Nanobody variants against an Rrf2 family protein

The starting design was a nanobody (VHH) that sat against a mostly helical surface of an Rrf2 family protein, a putative transcriptional regulator from Petrotogaceae.

Target sequence: MGLTVKSSYALRALYELALFHKNGVKRVSINELSAKQKIPKDFLEKIFSELREYKIVDSVRGRYGGYALSRKPEDLKLSEVIYILDRPFQSYECVVTGKCETLGSECAVGYVWKKINTILMSELSKITLADLLKIGEKLELMGGNTVEEKINNADERRG

Starting nanobody: EVQLVESGGGVVQPGGSLRLSCAASGFTDNRAFMYWYRQAAGIERELIASIVSFGLGLYVDSVKGRFTISRDNSENTMYLQMNSLRAEDTGLYYCARDKDPVSISSDAELYWGQGTLVTVSS

In silico complex, binder last:
């Protein structure tokens, strides 16, 4: 029902990569991303190989190498990431063309899938990686603490 | 000429409801996040609710389930529905909006409204 595990891992890894870049770290290894997001390393390597092919990230080999975003977060739509990564598993010709290769015409199931996919991709196109970063920041600022608790925690920083 | 104008504040008994409005003008797009902040006497202004450009609302725990943020992009207006009000909700309520809708800087500057006073007293 939601995003695939592959797409979920990809978005979480891209989010983390953008956070590292925001904090001055230009390149991040697969090991660091895997550890931070608890994503299996081999799976993440495959994901980032695909993302590199479509120029979402770039990489430099070597001990000081790693990955960086090739696109500004405000220019990277979630729909692009989902389309790239889920194409082999969820791409139906009838969703795009209106013709079902199996039946040669539209059917009730294909019509519903076409409508649902169109709505889903339209909504994902409204959201950027930058939006995710802002949401994450606001969730952190707003997460669970009362005003009294935040005042008490601030004492540790010397107010 | 950008402006944020809050309205809807007032005096209400505990358990009551109020609906705040923030009319935004002078902006060329509706992509920026908008916010409600609250300032009680003797306390720093605090972020209590955020609404993203596509309508998702985010809240601090103290108002979850009682307050609902919404926006109408066709009218450039943001709302805060406040239910089950408590004395601790008393304060000045400010509307705010990101100056740069695409900036991801944690130091991003905001436009601010003048504030509307909410008093919850028995």
């Amino acid at each position: 029902m939601g995003l695939t595990v592959k797409s979920s891992y990809a978005l979480r890894a891209l989010y983390e990569l953008a956070l590292f870049h925001k904090n001055g770290v230009k390149r991040v290894s697969i090991n660091e991303l895997s550890a931070k997001q608890k994503i299996p390393k081999d799976f993440l390597e495959k994901i980032f190989s695909e993302l590199r092919e479509y120029k979402i990230v770039d990489s430099v080999r070597g001990r000081y190498g790693g990955y960086a975003l090739s696109r500004k977060p405000e220019d990277l739509k979630l729909s692009e990431v989902i389309y790239i990564l889920d194409r082999p598993f969820q791409s139906y010709e009838c969703v795009v063309t209106g013709k079902c290769e199996t039946l040669g015409s539209e059917c009730a199931v294909g019509y519903v899938w076409k409508k649902i996919n169109t709505i889903l991709m339209s909504e994902l196109s409204k959201i950027t990686l930058a939006d995710l970063l802002k949401i994450g920041e606001k969730l952190e600022l707003m997460g669970g603490n009362t005003v009294e608790e935040k005042i008490n925690n601030a004492d540790e920083r010397r107010g | 000429e950008v402006q944020l104008v809050e309205s809807g504040g007032g005096v209400v008994q505990p358990g009551g409801s109020l609906r705040l409005s923030c009319a935004a003008s002078g902006f060329t797009d509706n992509r920026a996040f908008m916010y409600w902040y609250r300032q009680a006497a003797g306390i720093e202004r605090e972020l209590i609710a955020s609404i993203v450009s596509f309508g998702l609302g985010l809240y601090v725990d103290s108002v979850k389930g009682r307050f609902t943020i919404s926006r109408d992009n066709s009218e450039n207006t943001m709302y805060l529905q406040m239910n089950s009000l408590r004395a601790e909700d008393t304060g000045l309520y400010y509307c705010a909006r990101d100056k740069d809708p695409v900036s991801i800087s944690s130091d991003a500057e905001l436009y601010w409204g003048q504030g509307t006073l909410v008093t919850v007293s028995s």

Residues are numbered sequentially along each chain, not by an antibody scheme. In the binder's CDR1, F33 lay against target K134 and I135, and Y35 against target K138. In CDR2, V52 met target I135, F54 covered target I127 and D131, and L58 spanned target I135 and M142. Framework residues L47 and V60 also rested on that methionine. CDR3 held target K134 through a salt bridge from D98 and backbone hydrogen bonds from P101 and S103, while its I104 contacted target A130 and L133 and made a backbone hydrogen bond to target K22. All structures and binding effects here are predictions, not measurements, and may be mistaken.

Each round made one mutation in the parent sequence, the best binder up to that point. The first, F33Y, added a hydroxyl to the ring lying against target K134 and I135. The modelled interaction became far weaker, and no reliable binding pose emerged. The hydroxyl may have lacked room or a hydrogen-bond partner among these side chains.

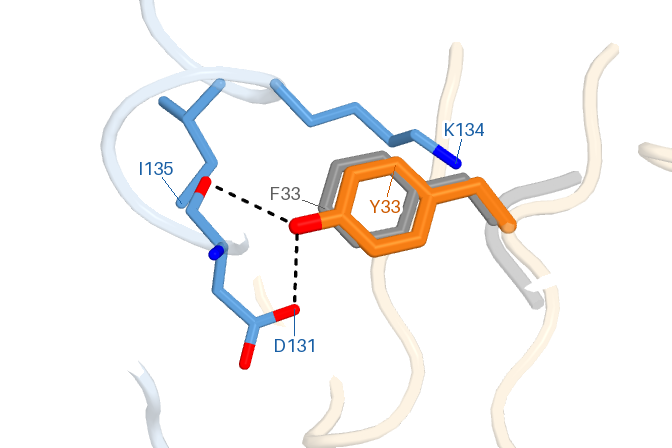
F33Y beside target D131, K134 and I135, with the old side chain in gray, the new one in orange and target residues in blue. In every panel, a dashed line is a polar contact in that particular model; the text goes by what most predictions agree on, which may be fewer bonds.

Round 2 tested L58N, placing a polar amide where leucine had spanned target I135 and M142. This greatly weakened the modelled interaction. The variant could not be placed with confidence, probably because asparagine, although close to leucine in size, is a poor partner for two nonpolar side chains.

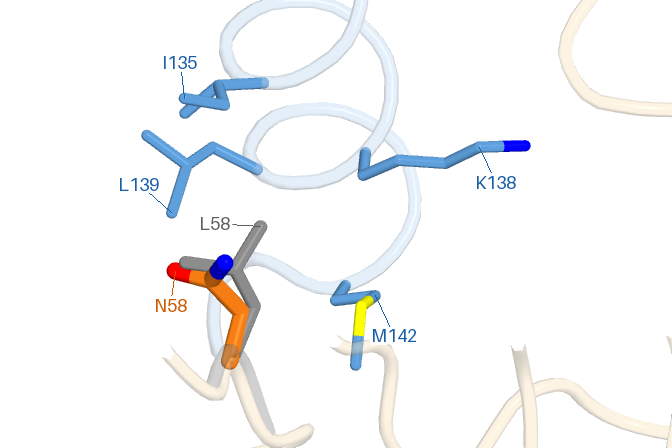
L58N, laid onto the parent's pose, with target I135, K138, L139 and M142.

L58S exchanged the same leucine, between target I135 and M142, for a small hydroxyl-bearing residue. The predicted interaction was again much weaker, with no dependable pose. Serine was presumably both too short and too polar to cover this patch.

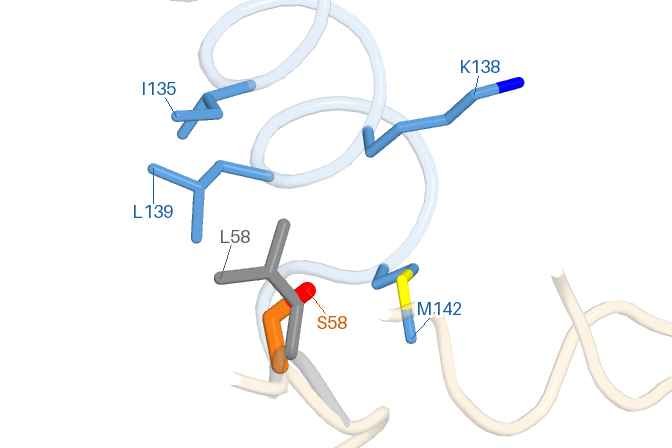
L58S, laid onto the parent's pose, with target I135, K138, L139 and M142.

In round 4, S50D put a negative charge on a CDR2 position that had only grazed target K138 and M142. The modelled interaction weakened sharply, and the binder's placement became uncertain. A nearby lysine does not guarantee a salt bridge, and the cost of stripping water from a carboxylate beside methionine may have dominated.

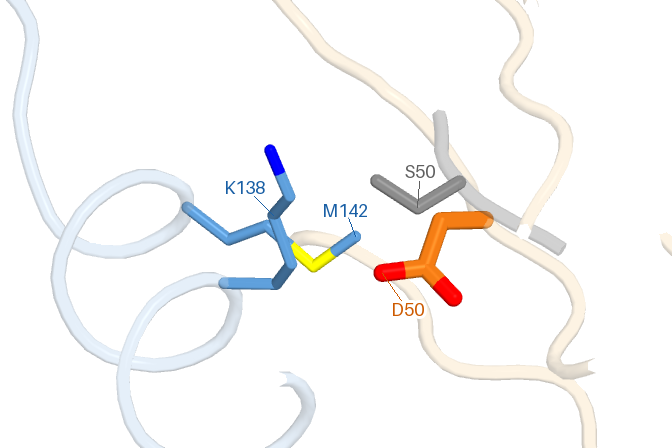
S50D with target K138 and M142.

Y59E replaced a CDR2 tyrosine that made only slight contact with target M142. The result was a far weaker modelled interaction and no well-defined pose. So small a contact did not explain the loss, though the ring may have supported the neighboring binder residues L58 and V60.

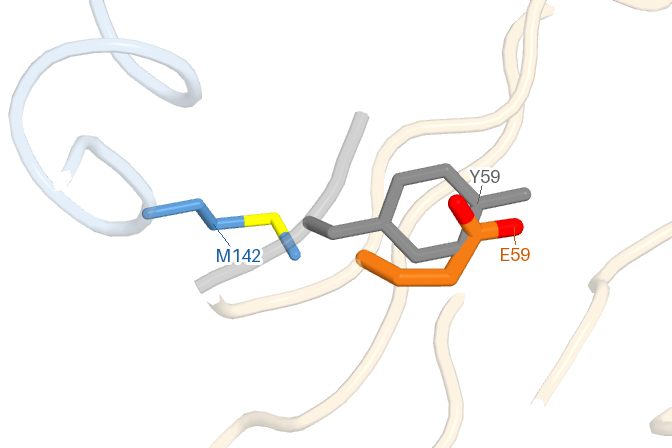
Y59E with target M142.

Round 6 introduced V52T, swapping a methyl for a hydroxyl on the side chain that met target I135. The modelled interaction grew stronger, and this variant became the parent sequence. T52 still lay against the isoleucine, consistent with threonine keeping the branched shape of valine. No new contact accounted for the gain.

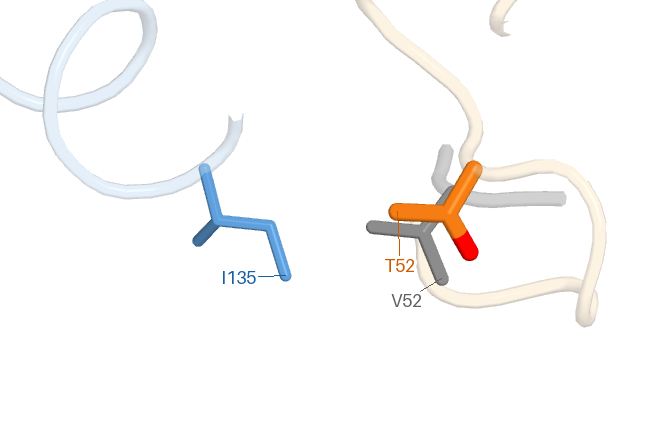
V52T with target I135.

F54Y then added a hydroxyl to the CDR2 ring covering target I127 and D131. Relative to the new parent, the predicted interaction was much weaker, and no trustworthy pose was found. The longer, more polar ring may have fitted poorly against the isoleucine, even with an aspartate nearby as a possible partner.

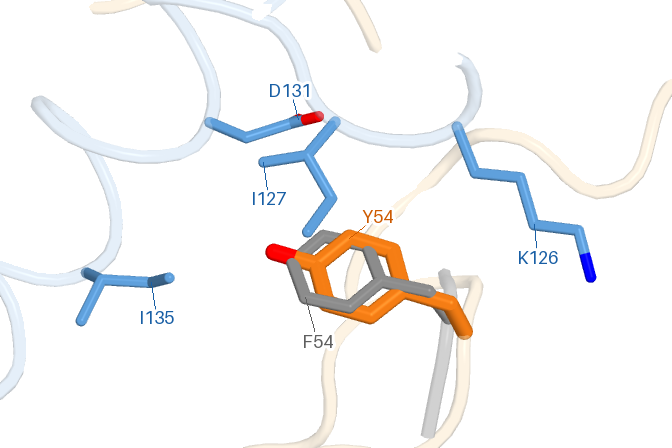
F54Y, laid onto the parent's pose, with target K126, I127, D131 and I135.

Round 8 tested Y59R, a positive charge in place of the tyrosine that brushed target M142. The modelled interaction weakened, with arginine making similarly marginal contact. Since both charges had now done worse than tyrosine, loss of the ring seemed a likelier common cause than the sign of the charge.

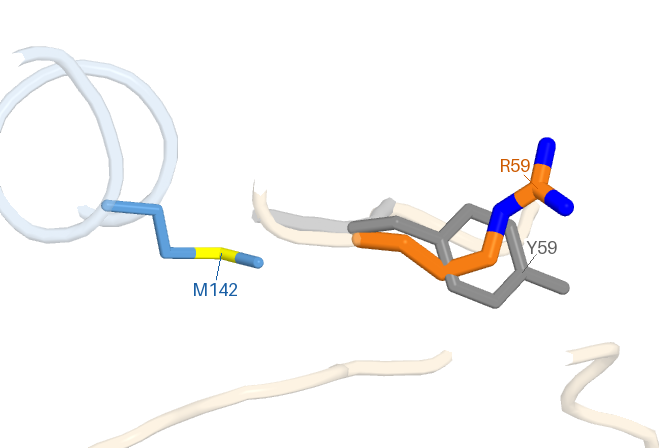
Y59R with target M142, the parent binder laid onto the variant's pose.

Y35E put a carboxylate where the CDR1 tyrosine had leaned on target K138. This strengthened the modelled interaction, and the parent sequence now carried V52T+Y35E. E35 kept the packing against the lysine and added a salt bridge to it, the likely source of the gain. Binder F33 also reached that lysine, while binder I104 gained contact with target P73 and lost its backbone hydrogen bond to target K22.

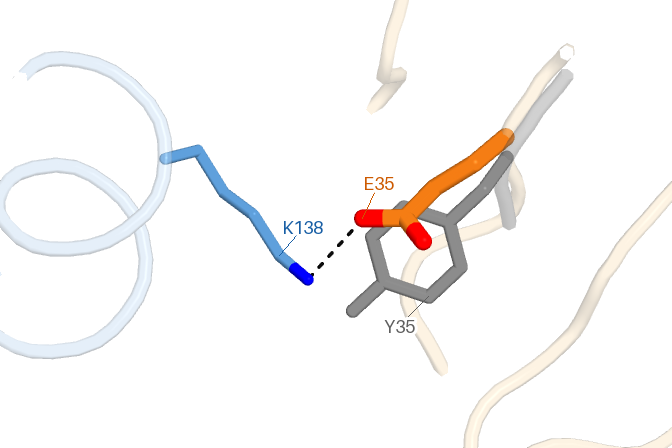
Y35E with target K138.

In round 10, L58G removed a side chain that by then touched target I135, K138 and M142. A much weaker modelled interaction followed, without a credible pose. Glycine may have loosened the backbone, but lost hydrophobic packing was the simplest explanation for all three substitutions of this leucine.

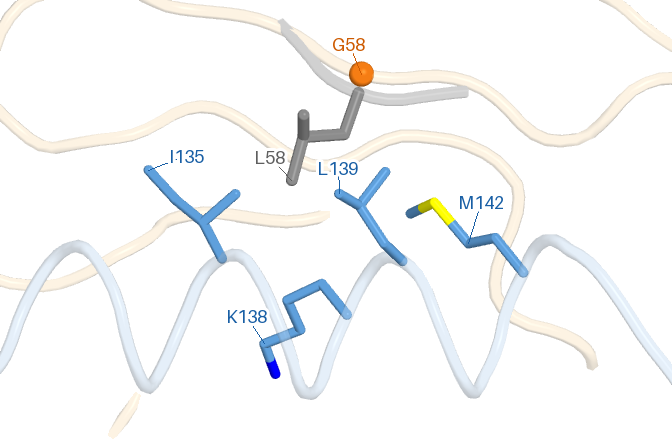
L58G, laid onto the parent's pose, with target I135, K138, L139 and M142.

S103D placed an acid at a CDR3 position that, in this parent, only skimmed target K134. The predicted interaction stayed about the same, and the mutation was not kept. D103 made a backbone hydrogen bond to the lysine but no salt bridge. Binder R31 paired with target D131 and binder D98 packed against target K134, while binder I104 left target P73, so gains and losses may have cancelled.

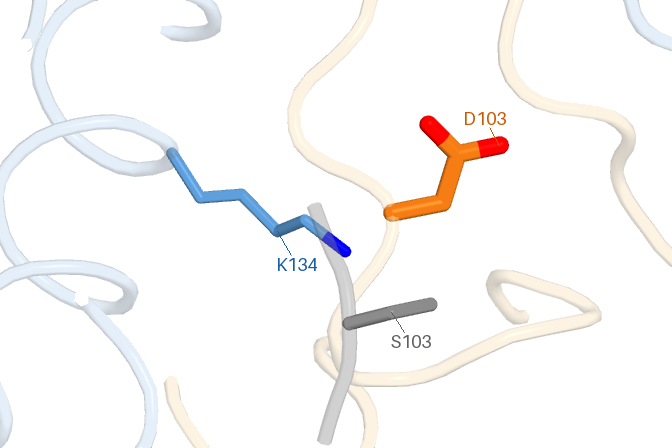
S103D with target K134.

Round 12, D107S, removed a charge from a CDR3 residue with no lasting target contact. The modelled interaction was essentially unchanged, and the parent was retained. Serine also stayed clear of the target, which probably explained the tolerance, although binder I104 lost its packing against target K22.

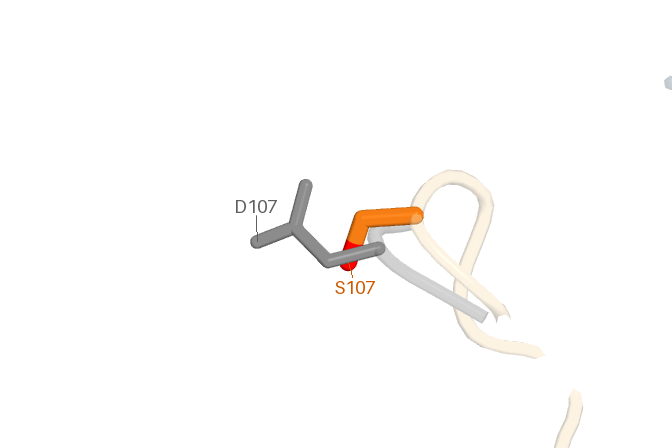
D107S, with no target residue close enough to be drawn.

D100W brought a large aromatic ring to a CDR3 position in faint contact with target K134. It left the modelled interaction about as strong as before and was not carried forward. The tryptophan only brushed target E74, T128 and D131, apparently finding no pocket. Binder D98 and V102 gained packing against target K134, but binder P101 lost its hydrogen bond to that lysine and binder I104 lost contact with target A130.

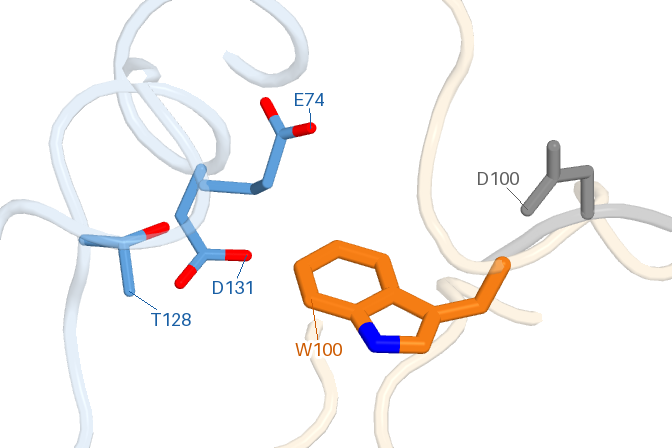
D100W with target E74, T128 and D131.

In round 14, T52N replaced the threonine resting on target I135 with a longer amide. The modelled interaction became far weaker. The pose shifted, N52 scarcely reached the isoleucine, and binder L58 moved off it to target L139 as binder L56 took up the contact. In CDR3, the hydrogen bond to target K134 passed from P101 to S103, and I104 left target P73. Valine and threonine both branch at the first side-chain carbon, and that compact shape was probably what this site needed.

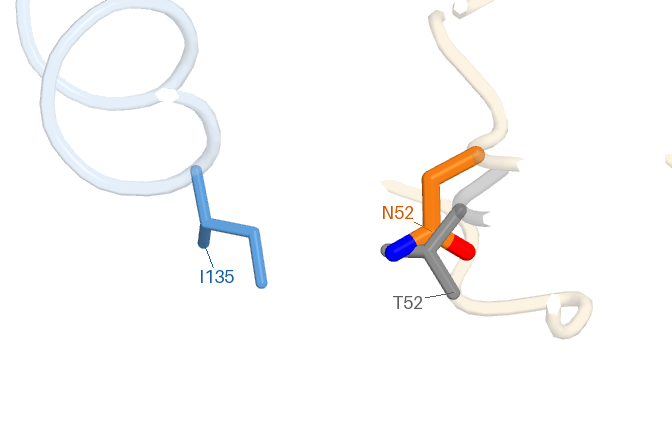
T52N with target I135.

V102Y enlarged a CDR3 residue that lightly touched target E74, A130 and K134. Predicted binding held roughly level, so the parent stayed. Y102 lay against target E74, binder R31 formed a salt bridge with target D131, and binder S103 made a backbone hydrogen bond to target K134, while binder I104 lost contact with target K22. The added contacts may have been too exposed to contribute much.

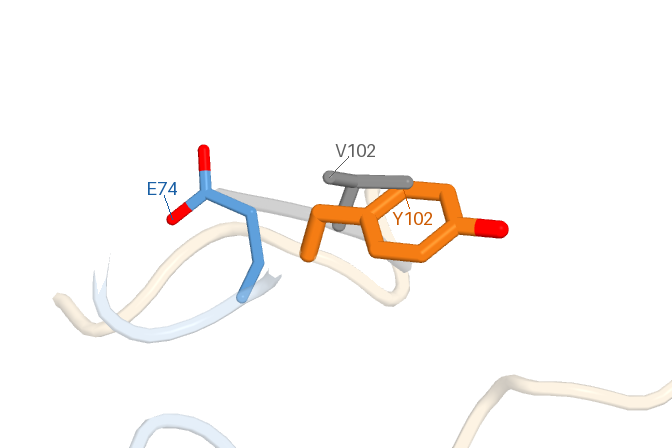
V102Y with target E74.

Round 16 tested S50Y, a bulky ring in place of the serine that grazed target K138 and M142. The modelled interaction got weaker. Y50 did pack against both residues, and binder F54 and L58 gained contacts with target I135 and L139, respectively. However, binder F33 lost its packing against target I135 and K138, and binder E35 lost its packing against that lysine. The ring appeared to crowd out more useful contacts, which, together with S50D, suggested a site suited to a small, neutral residue.

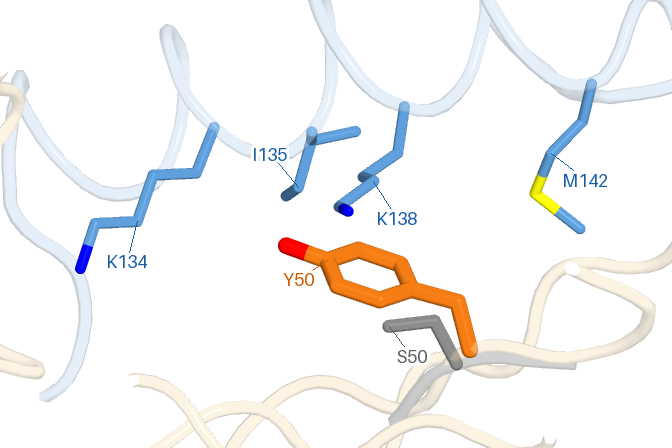
S50Y with target K134, I135, K138 and M142.

The best design overall was V52T+Y35E. Its modelled interaction was far stronger than that of the starting design, and its interface was predicted with moderate confidence.

Final nanobody: EVQLVESGGGVVQPGGSLRLSCAASGFTDNRAFMEWYRQAAGIERELIASITSFGLGLYVDSVKGRFTISRDNSENTMYLQMNSLRAEDTGLYYCARDKDPVSISSDAELYWGQGTLVTVSS

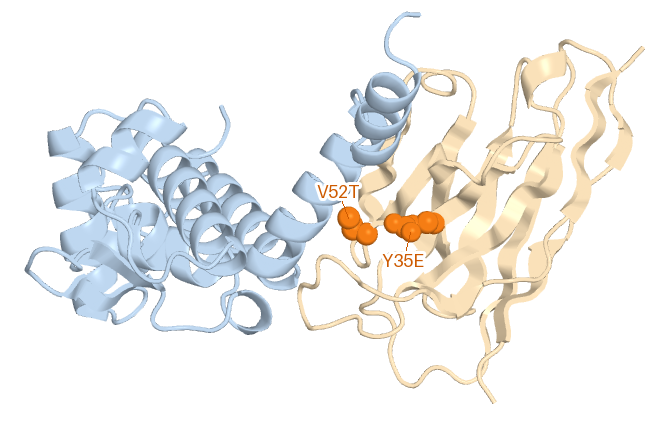
The whole final complex, with the target in pale blue, the binder in pale orange and the side chains changed by V52T+Y35E as orange spheres.

For this target, the predictions favored close nonpolar packing along the helix bearing I135 and M142, with a charge partner for its K138. On the binder, that meant phenylalanine at 33 and 54, leucine at 58, a compact branched residue at 52 (threonine ahead of valine) and glutamate at 35. Binder L47 and V60 covered target M142, binder P101 hydrogen-bonded to target K134, and binder I104 lay among target K22, P73, A130 and L133, although these binder positions were not varied.

The predictions argued against hydroxyls on the two phenylalanines, small or polar residues at 58, asparagine at 52, an acid or a bulky ring in place of S50, and either charge in place of Y59. The mutations tried at CDR3 positions 100, 102, 103 and 107 were tolerated without benefit. Overall, the predictions favored preserving the fit around target I135, K138 and M142 over simply adding contacts.